The target is the anti-sigma-F factor antagonist RsfB from Mycobacterium tuberculosis.

Target sequence: MSAPDSITVTVADHNGVAVLSIGGEIDLITAAALEEAIGEVVADNPTALVIDLSAVEFLGSVGLKILAATSEKIGQSVKFGVVARGSVTRRPIHLMGLDKTFRLFSTLHDALTGVRGGRIDR

Starting nanobody, numbered sequentially along the chain: QLQLVESGGGLVQAGGSMRLSCAASGFTSDYALGWHRQAPGKQRELVAKIRGGPEDYDDSVKGRFTISRDNTKNTVYLQMNSLKVEDTAVYYCAAERYGPYVTIQYWGQGTQVTVSS

This is the structural model for those sequences.
């Protein structure tokens, strides 16, 4: 158990795709820092953005709002995907209907393939 | 534009020297710049870090490696002397910012350093 109520945000480029890998708990305490990190990456005008939630231990309602806002802010010109699996992250996203707002993938590999592909409607 | 671009890696004989460079474009002074390395089959580990205060070195490289920063070019350097075969690894430039509720890490692409006996 590391520091209380903190997140790690790791940013890497995967062949033109900006990948934000988040670890820890996304809640009211950590939300502003996450928004700042996402904003910093988006301001760099990536070709595509993937937010990888695989190491997230808790996804609160504020985190769901951040994901939705990111999708809206990034617009149609930047491909956007979210990696989420299991009850901590994927289930809350589905319950809130956000899988209709942005593309949701089970693995980073699938997300990278999906955001590089020519078709995103499917 | 936030970028980390490493250069200077390659092949070197044991006992030799090599200098790595990392252009850290767009990172403000609140980011610590540093070098990490990952040898085959091992976890990535800190080598050296510099912020605005004292340098921090892993014990295995103290006295042999020197980190320095040119703030006017926002470039960080790693001078590696007395190289050993066990220094063989991919060396990654990193920019890290620490807050009360977040650690943000940016990674470069990595540069291979191979030390032959």
């Amino acid at each position: 158990m590391s520091a209380p109520d903190s997140i790690t945000v790791t940013v890497a480029d995967h062949n033109g795709v900006a990948v934000l890998s988040i670890g820890g708990e996304i809640d009211l305490i950590t939300a502003a820092a996450l928004e700042e990190a996402i904003g910093e990456v988006v301001a760099d005008n990536p070709t595509a953005l993937v937010i990888d939630l695989s190491a997230v231990e808790f996804l609160g309602s504020v985190g769901l709002k951040i994901l939705a806002a990111t999708s809206e802010k990034i617009g149609q010109s930047v491909k956007f995907g979210v990696v989420a699996r299991g009850s901590v992250t994927r289930r809350p996203i589905h319950l809130m209907g956000l899988d209709k707002t942005f593309r949701l993938f089970s693995t980073l590999h699938d997300a990278l393939t999906g955001v590089r592909g020519g078709r995103i409607d499917r | 534009q936030l970028q980390l671009v490493e250069s200077g890696g390659g092949l070197v004989q044991a006992g030799g020297s090599m200098r790595l460079s990392c252009a850290a474009s767009g990172f403000t002074s609140d980011y610590a710049l540093g070098w990490h390395r990952q040898a085959p089959g091992k976890q990535r580990e800190l080598v050296a870090k510099i912020r605005g205060g004292p340098e921090d070195y892993d014990d295995s490289v103290k006295g042999r490696f020197t980190i320095s920063r040119d703030n006017t070019k926002n470039t960080v350097y790693l001078q590696m002397n007395s190289l050993k075969v066990e220094d063989t690894a991919v060396y990654y430039c990193a920019a890290e910012r620490y807050g009360p509720y977040v650690t943000i890490q940016y990674w470069g692409q990595g540069t291979q350093v191979t030390v032959s006996s």

All structures and binding outcomes described here are computed predictions, not experimental measurements.

The first mutant changes binder tyrosine 101 to glycine and valine 102 to isoleucine, both in CDR3, and comes out behind the starting design in the prediction. Gly101 keeps the backbone hydrogen bond to target Ile7 but loses the ring's contact with target Ile29. Ile102 adds target Val9 to its packing against Ile7 and Ala33. Glycine may loosen the loop, but this pair alone cannot separate the two effects.

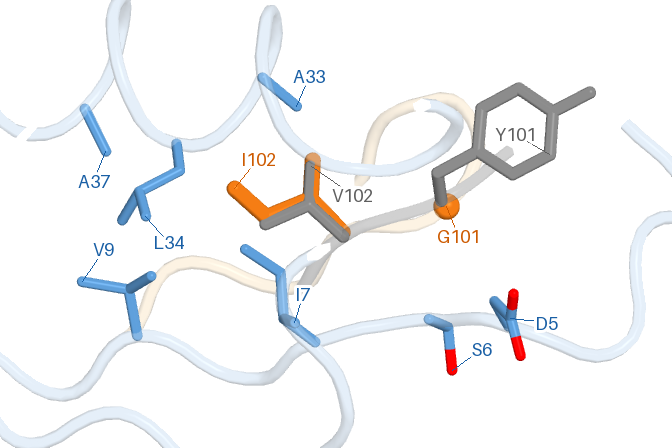
Tyrosine 101 to glycine and valine 102 to isoleucine near target Ile7, Val9 and Ala33, with old side chains gray, new ones orange and target residues blue. Here and below, any dashes link polar atoms that lie close in one sampled model; the text goes by what most predictions agree on, which may be fewer bonds.

Changing glutamine 105 to arginine in CDR3 leaves the prediction level with the running best, still the starting design. The hydrogen bond to target Thr10 disappears, while backbone bonds to target Val9 and Val11 persist. Pairing with this target strand seems to matter more than the side-chain bond.

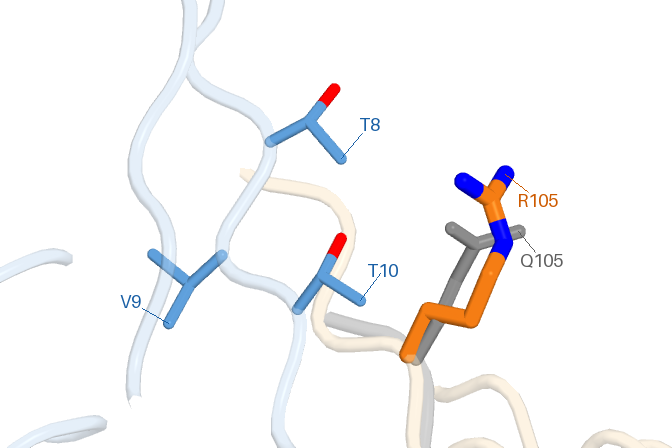
Glutamine 105 to arginine beside target Thr8, Val9 and Thr10.

With tyrosine 101 to aspartate, the nanobody comes out behind in the prediction. Asp101 retains the contacts with target Ile7 and Ile29 and adds Thr30, so lost contacts do not explain the result. A negative charge may be unwelcome near the target's hydrophobic Ile29 and acidic Asp5.

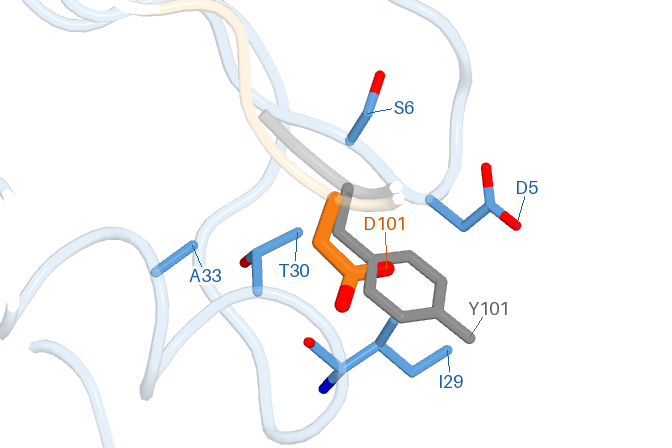
Tyrosine 101 to aspartate near target Asp5, Ile29 and Thr30.

Arginine 97 to lysine, in CDR3, falls behind the running best in the prediction. Arg97 forms salt bridges with Glu36 and Glu40 on a target helix, whereas lysine only grazes Glu36. Positive charge alone appears insufficient, perhaps because lysine lacks arginine's reach and broad hydrogen-bonding group.

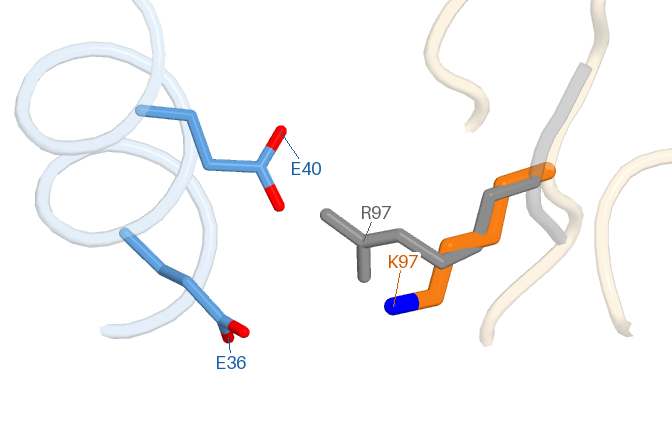
Arginine 97 to lysine opposite target Glu36 and Glu40.

The substitution of arginine 97 to histidine puts the design far behind in the prediction. Shorter and mostly neutral, histidine makes no lasting contact with the target. Binder Leu2 and Tyr31 also lose their contacts with target Glu40, suggesting that arginine helps organize this acidic patch of the interface.

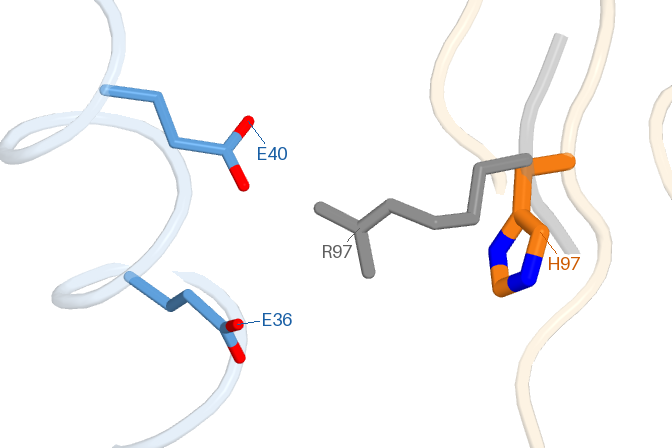
Arginine 97 to histidine, shown with target Glu36 and Glu40.

A CDR3 mutant combining tyrosine 101 to isoleucine with tyrosine 106 to phenylalanine comes out behind in the prediction. Ile101 preserves the contacts with target Ile7 and Ile29 and adds Thr30. Phe106 still rests on target Val11 but, lacking the hydroxyl, loses the hydrogen bond to target Glu40, along with the packing there. Binder Leu2 and Tyr31 also let go of Glu40. These losses are a plausible cause, although neither substitution is tested alone.

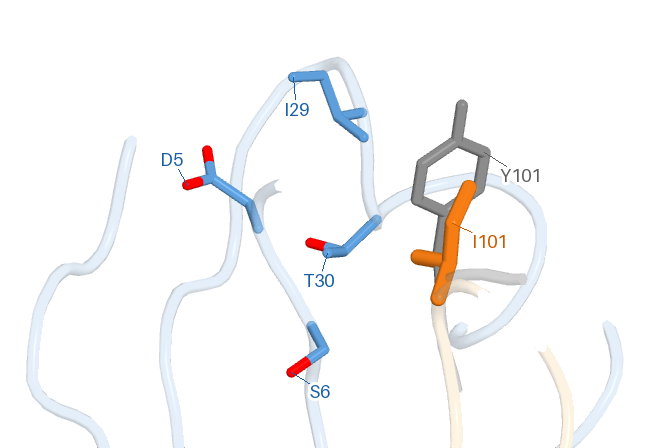
Tyrosine 101 to isoleucine near target Ile29 and Thr30.

In CDR2, arginine 51 to leucine makes essentially no difference to the prediction. Neither side chain engages the target steadily. The salt bridge between binder Arg97 and target Glu36 is lost, which suggests that it is dispensable.

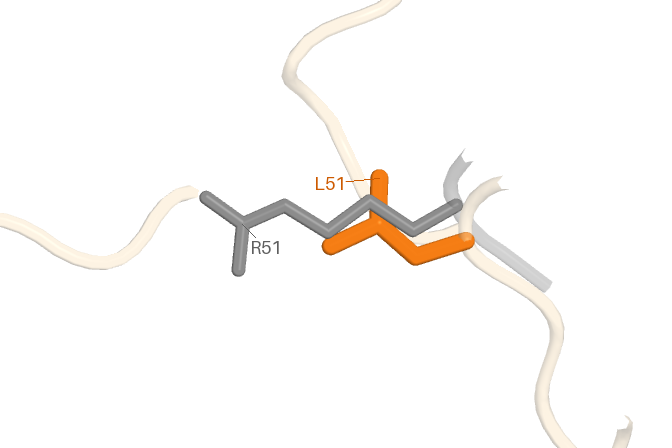
Arginine 51 to leucine, with no target residue close enough to draw.

Threonine 103 to glutamine, in CDR3, finishes level with the running best. The backbone bonds to target Ile7 and Val9 remain, and the longer side chain reaches target Thr8 without evident benefit. This position probably contributes mainly through its backbone.

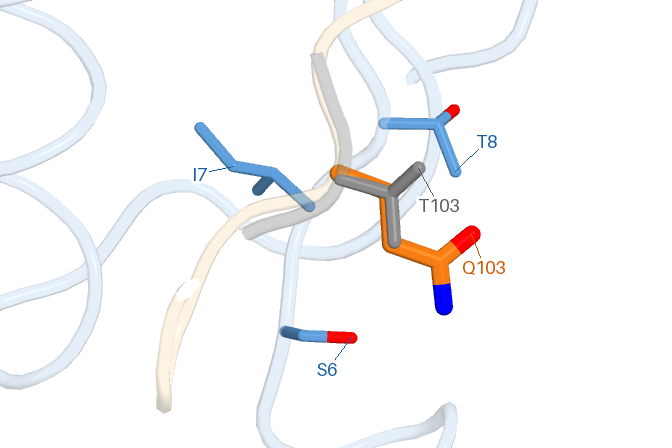
Threonine 103 to glutamine alongside target Ser6, Ile7 and Thr8.

On its own, valine 102 to isoleucine comes out ahead in the prediction and becomes the running best. The larger side chain keeps target Ile7 and Ala33 and also reaches Val9, probably filling the hydrophobic space between strand and helix more completely. This result points to Gly101 as the liability in the first mutant.

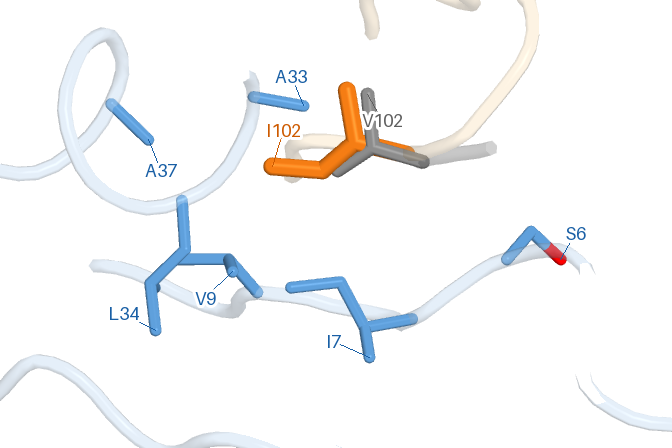
Valine 102 to isoleucine among target Ile7, Val9 and Ala33.

Added to that design, isoleucine 104 to valine in CDR3 comes out slightly ahead in the prediction and is carried forward. Isoleucine packs against target Ala37, whereas valine only brushes target Val9, Ala37 and Glu40. The smaller residue may sit more easily beside the helix, but the contacts do not clearly explain the small gain.

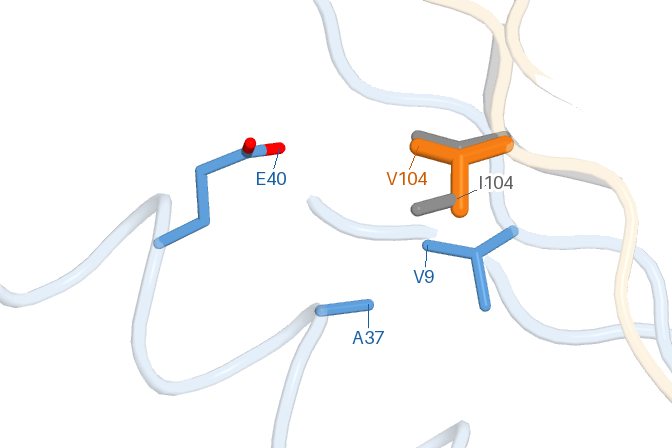
Isoleucine 104 to valine near target Val9, Ala37 and Glu40.

The prediction is about unchanged by threonine 103 to tryptophan. Like glutamine, tryptophan keeps the backbone bonds to target Ile7 and Val9 and lies against Thr8. Tolerance of so large a ring supports the idea that this side chain has room and contributes little.

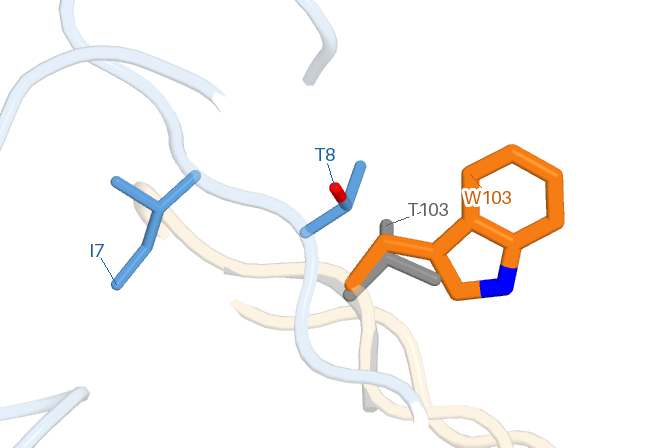
Threonine 103 to tryptophan beside target Ile7 and Thr8.

Together, arginine 97 to leucine and tyrosine 101 to serine come out far behind in the prediction. Leu97 cannot form the salt bridge to target Glu40 and finds no steady replacement, while binder Leu2 loses its contacts with target Glu40 and Asp44. Ser101 retains the contacts that tyrosine makes in the running best, with target Ile7, Ile29 and Thr30. The earlier position 97 mutants make loss of arginine the likelier cause, though serine may contribute.

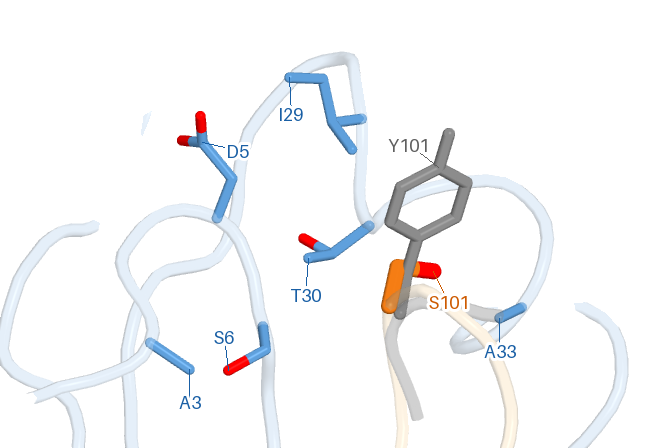
Tyrosine 101 to serine near target Asp5, Ile29 and Thr30.

Changing isoleucine 102 to methionine leaves the design behind in the prediction. Methionine keeps target Ile7, Val9 and Ala33 and even reaches Ala37, but binder Tyr101 and Tyr106 lose their packing against target Thr30 and Val41, respectively. The site may suit a compact, branched side chain better than a long, flexible one.

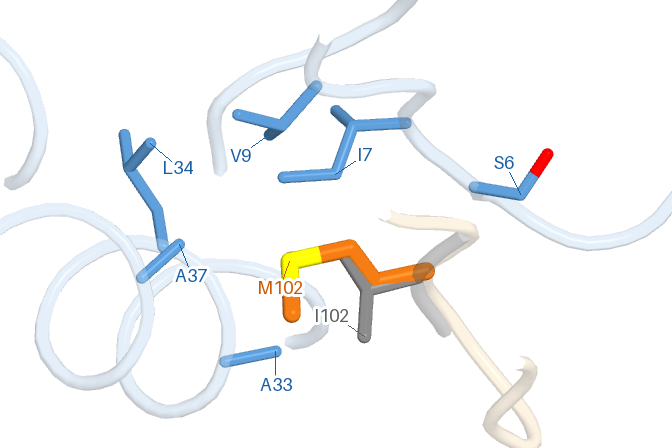
Isoleucine 102 to methionine among target Ile7, Val9, Ala33 and Ala37.

The mutant pairing tyrosine 101 to valine with glutamine 105 to arginine comes out ahead in the prediction, and both substitutions join the running best. Val101 keeps the backbone bond to target Ile7 and the packing against Thr30 but gives up Ile29. Arg105 preserves the backbone bonds to target Val9 and Val11, and binder Trp107 gains contact with target Ala12. Since Arg105 is neutral in the starting design, valine may be responsible, perhaps through its preference for an extended backbone, but it is not tested alone.

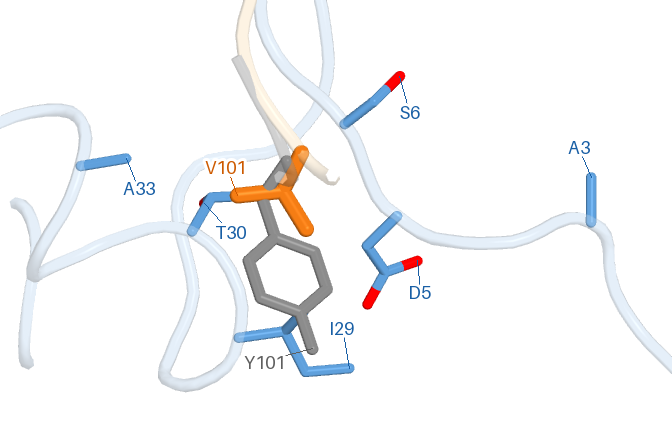
Tyrosine 101 to valine near target Ser6, Ile29 and Thr30.

Proline 54 to serine, in CDR2, ties with the new running best in the prediction. Neither residue has a stable target contact, consistent with a position outside the interface.

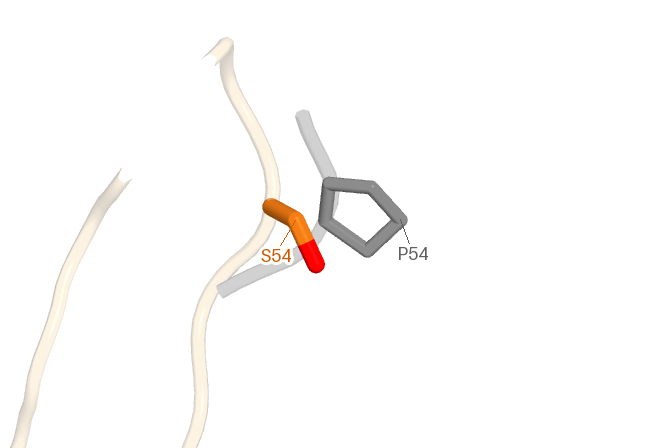
Proline 54 to serine, with no target residue within drawing range.

Combining arginine 51 to isoleucine with arginine 105 to glutamine gives about the same prediction, and neither is kept. Position 51 stays clear of the target, while Gln105 retains the backbone pairing and regains the hydrogen bond to target Thr10. This again suggests that position 105 does not need arginine. Binder Arg97 loses its salt bridge to target Glu40 without evident cost, so that bridge alone cannot explain the preference for arginine at 97.

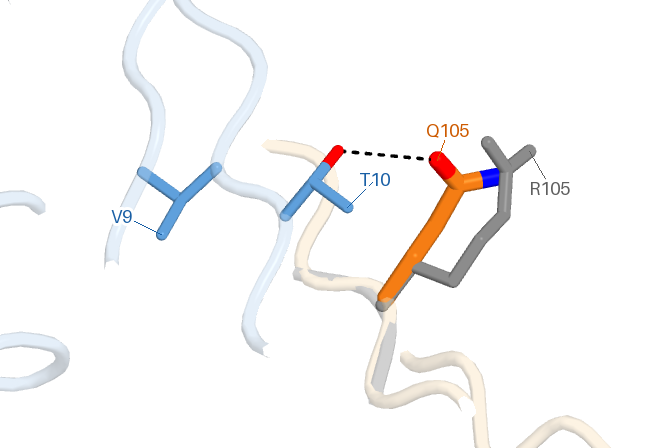
Arginine 105 to glutamine beside target Val9 and Thr10.

With glutamate 55 to isoleucine in CDR2, the design comes out neither ahead nor behind in the prediction. The position has no persistent target contact before or after. A hydrogen bond from binder Gln109 to target Asp13 disappears with no apparent penalty.

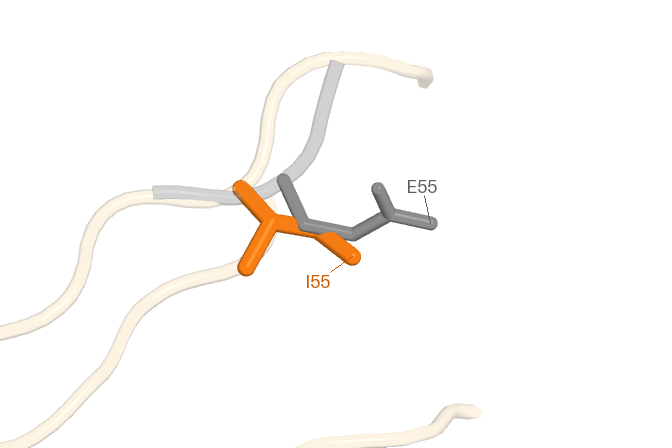
Glutamate 55 to isoleucine, with no target residue near enough to show.

The best design overall carries Val101, Ile102, Val104 and Arg105. It comes out far ahead of the starting nanobody in the prediction, and its interface is modelled with confidence.

Final sequence: QLQLVESGGGLVQAGGSMRLSCAASGFTSDYALGWHRQAPGKQRELVAKIRGGPEDYDDSVKGRFTISRDNTKNTVYLQMNSLKVEDTAVYYCAAERYGPVITVRYWGQGTQVTVSS

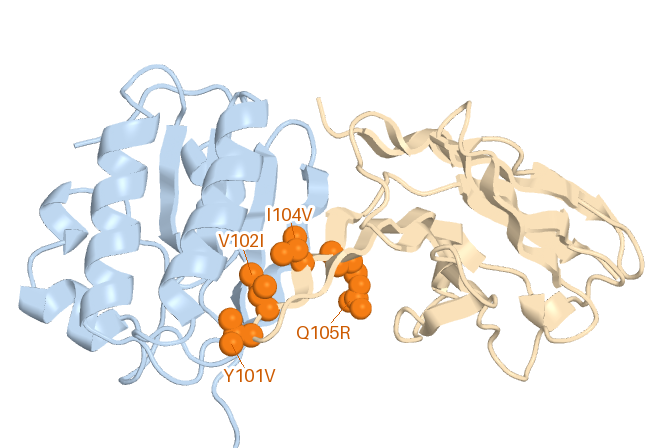
The final complex, with the target pale blue, the binder pale orange and side chains that differ from the start as orange spheres.

The predictions favor a binder that pairs its backbone at positions 101, 103, 105 and 107 with the RsfB strand at Ile7, Val9 and Val11. Side chains can vary at 103 (threonine, glutamine or tryptophan) and 105 (glutamine or arginine), while Trp107 covers target Thr10 and Ala12. Branched hydrophobic residues are preferred nearby: isoleucine at 102 against target Ile7, Val9 and Ala33, valine by a slight margin at 104, and probably valine at 101 against target Thr30. On the acidic helix, the favored arrangement surrounds target Glu40 with binder Arg97, Leu2 and hydrogen bonds from Tyr31 and Tyr106.

The predictions disfavor replacing binder Arg97, even with lysine, and placing methionine at 102 or aspartate, and probably glycine, at 101. Removing the Tyr106 hydroxyl is also suspect, though seen only in a double mutant. The substitutions tried at CDR2 positions 51, 54 and 55 offer no predicted gain.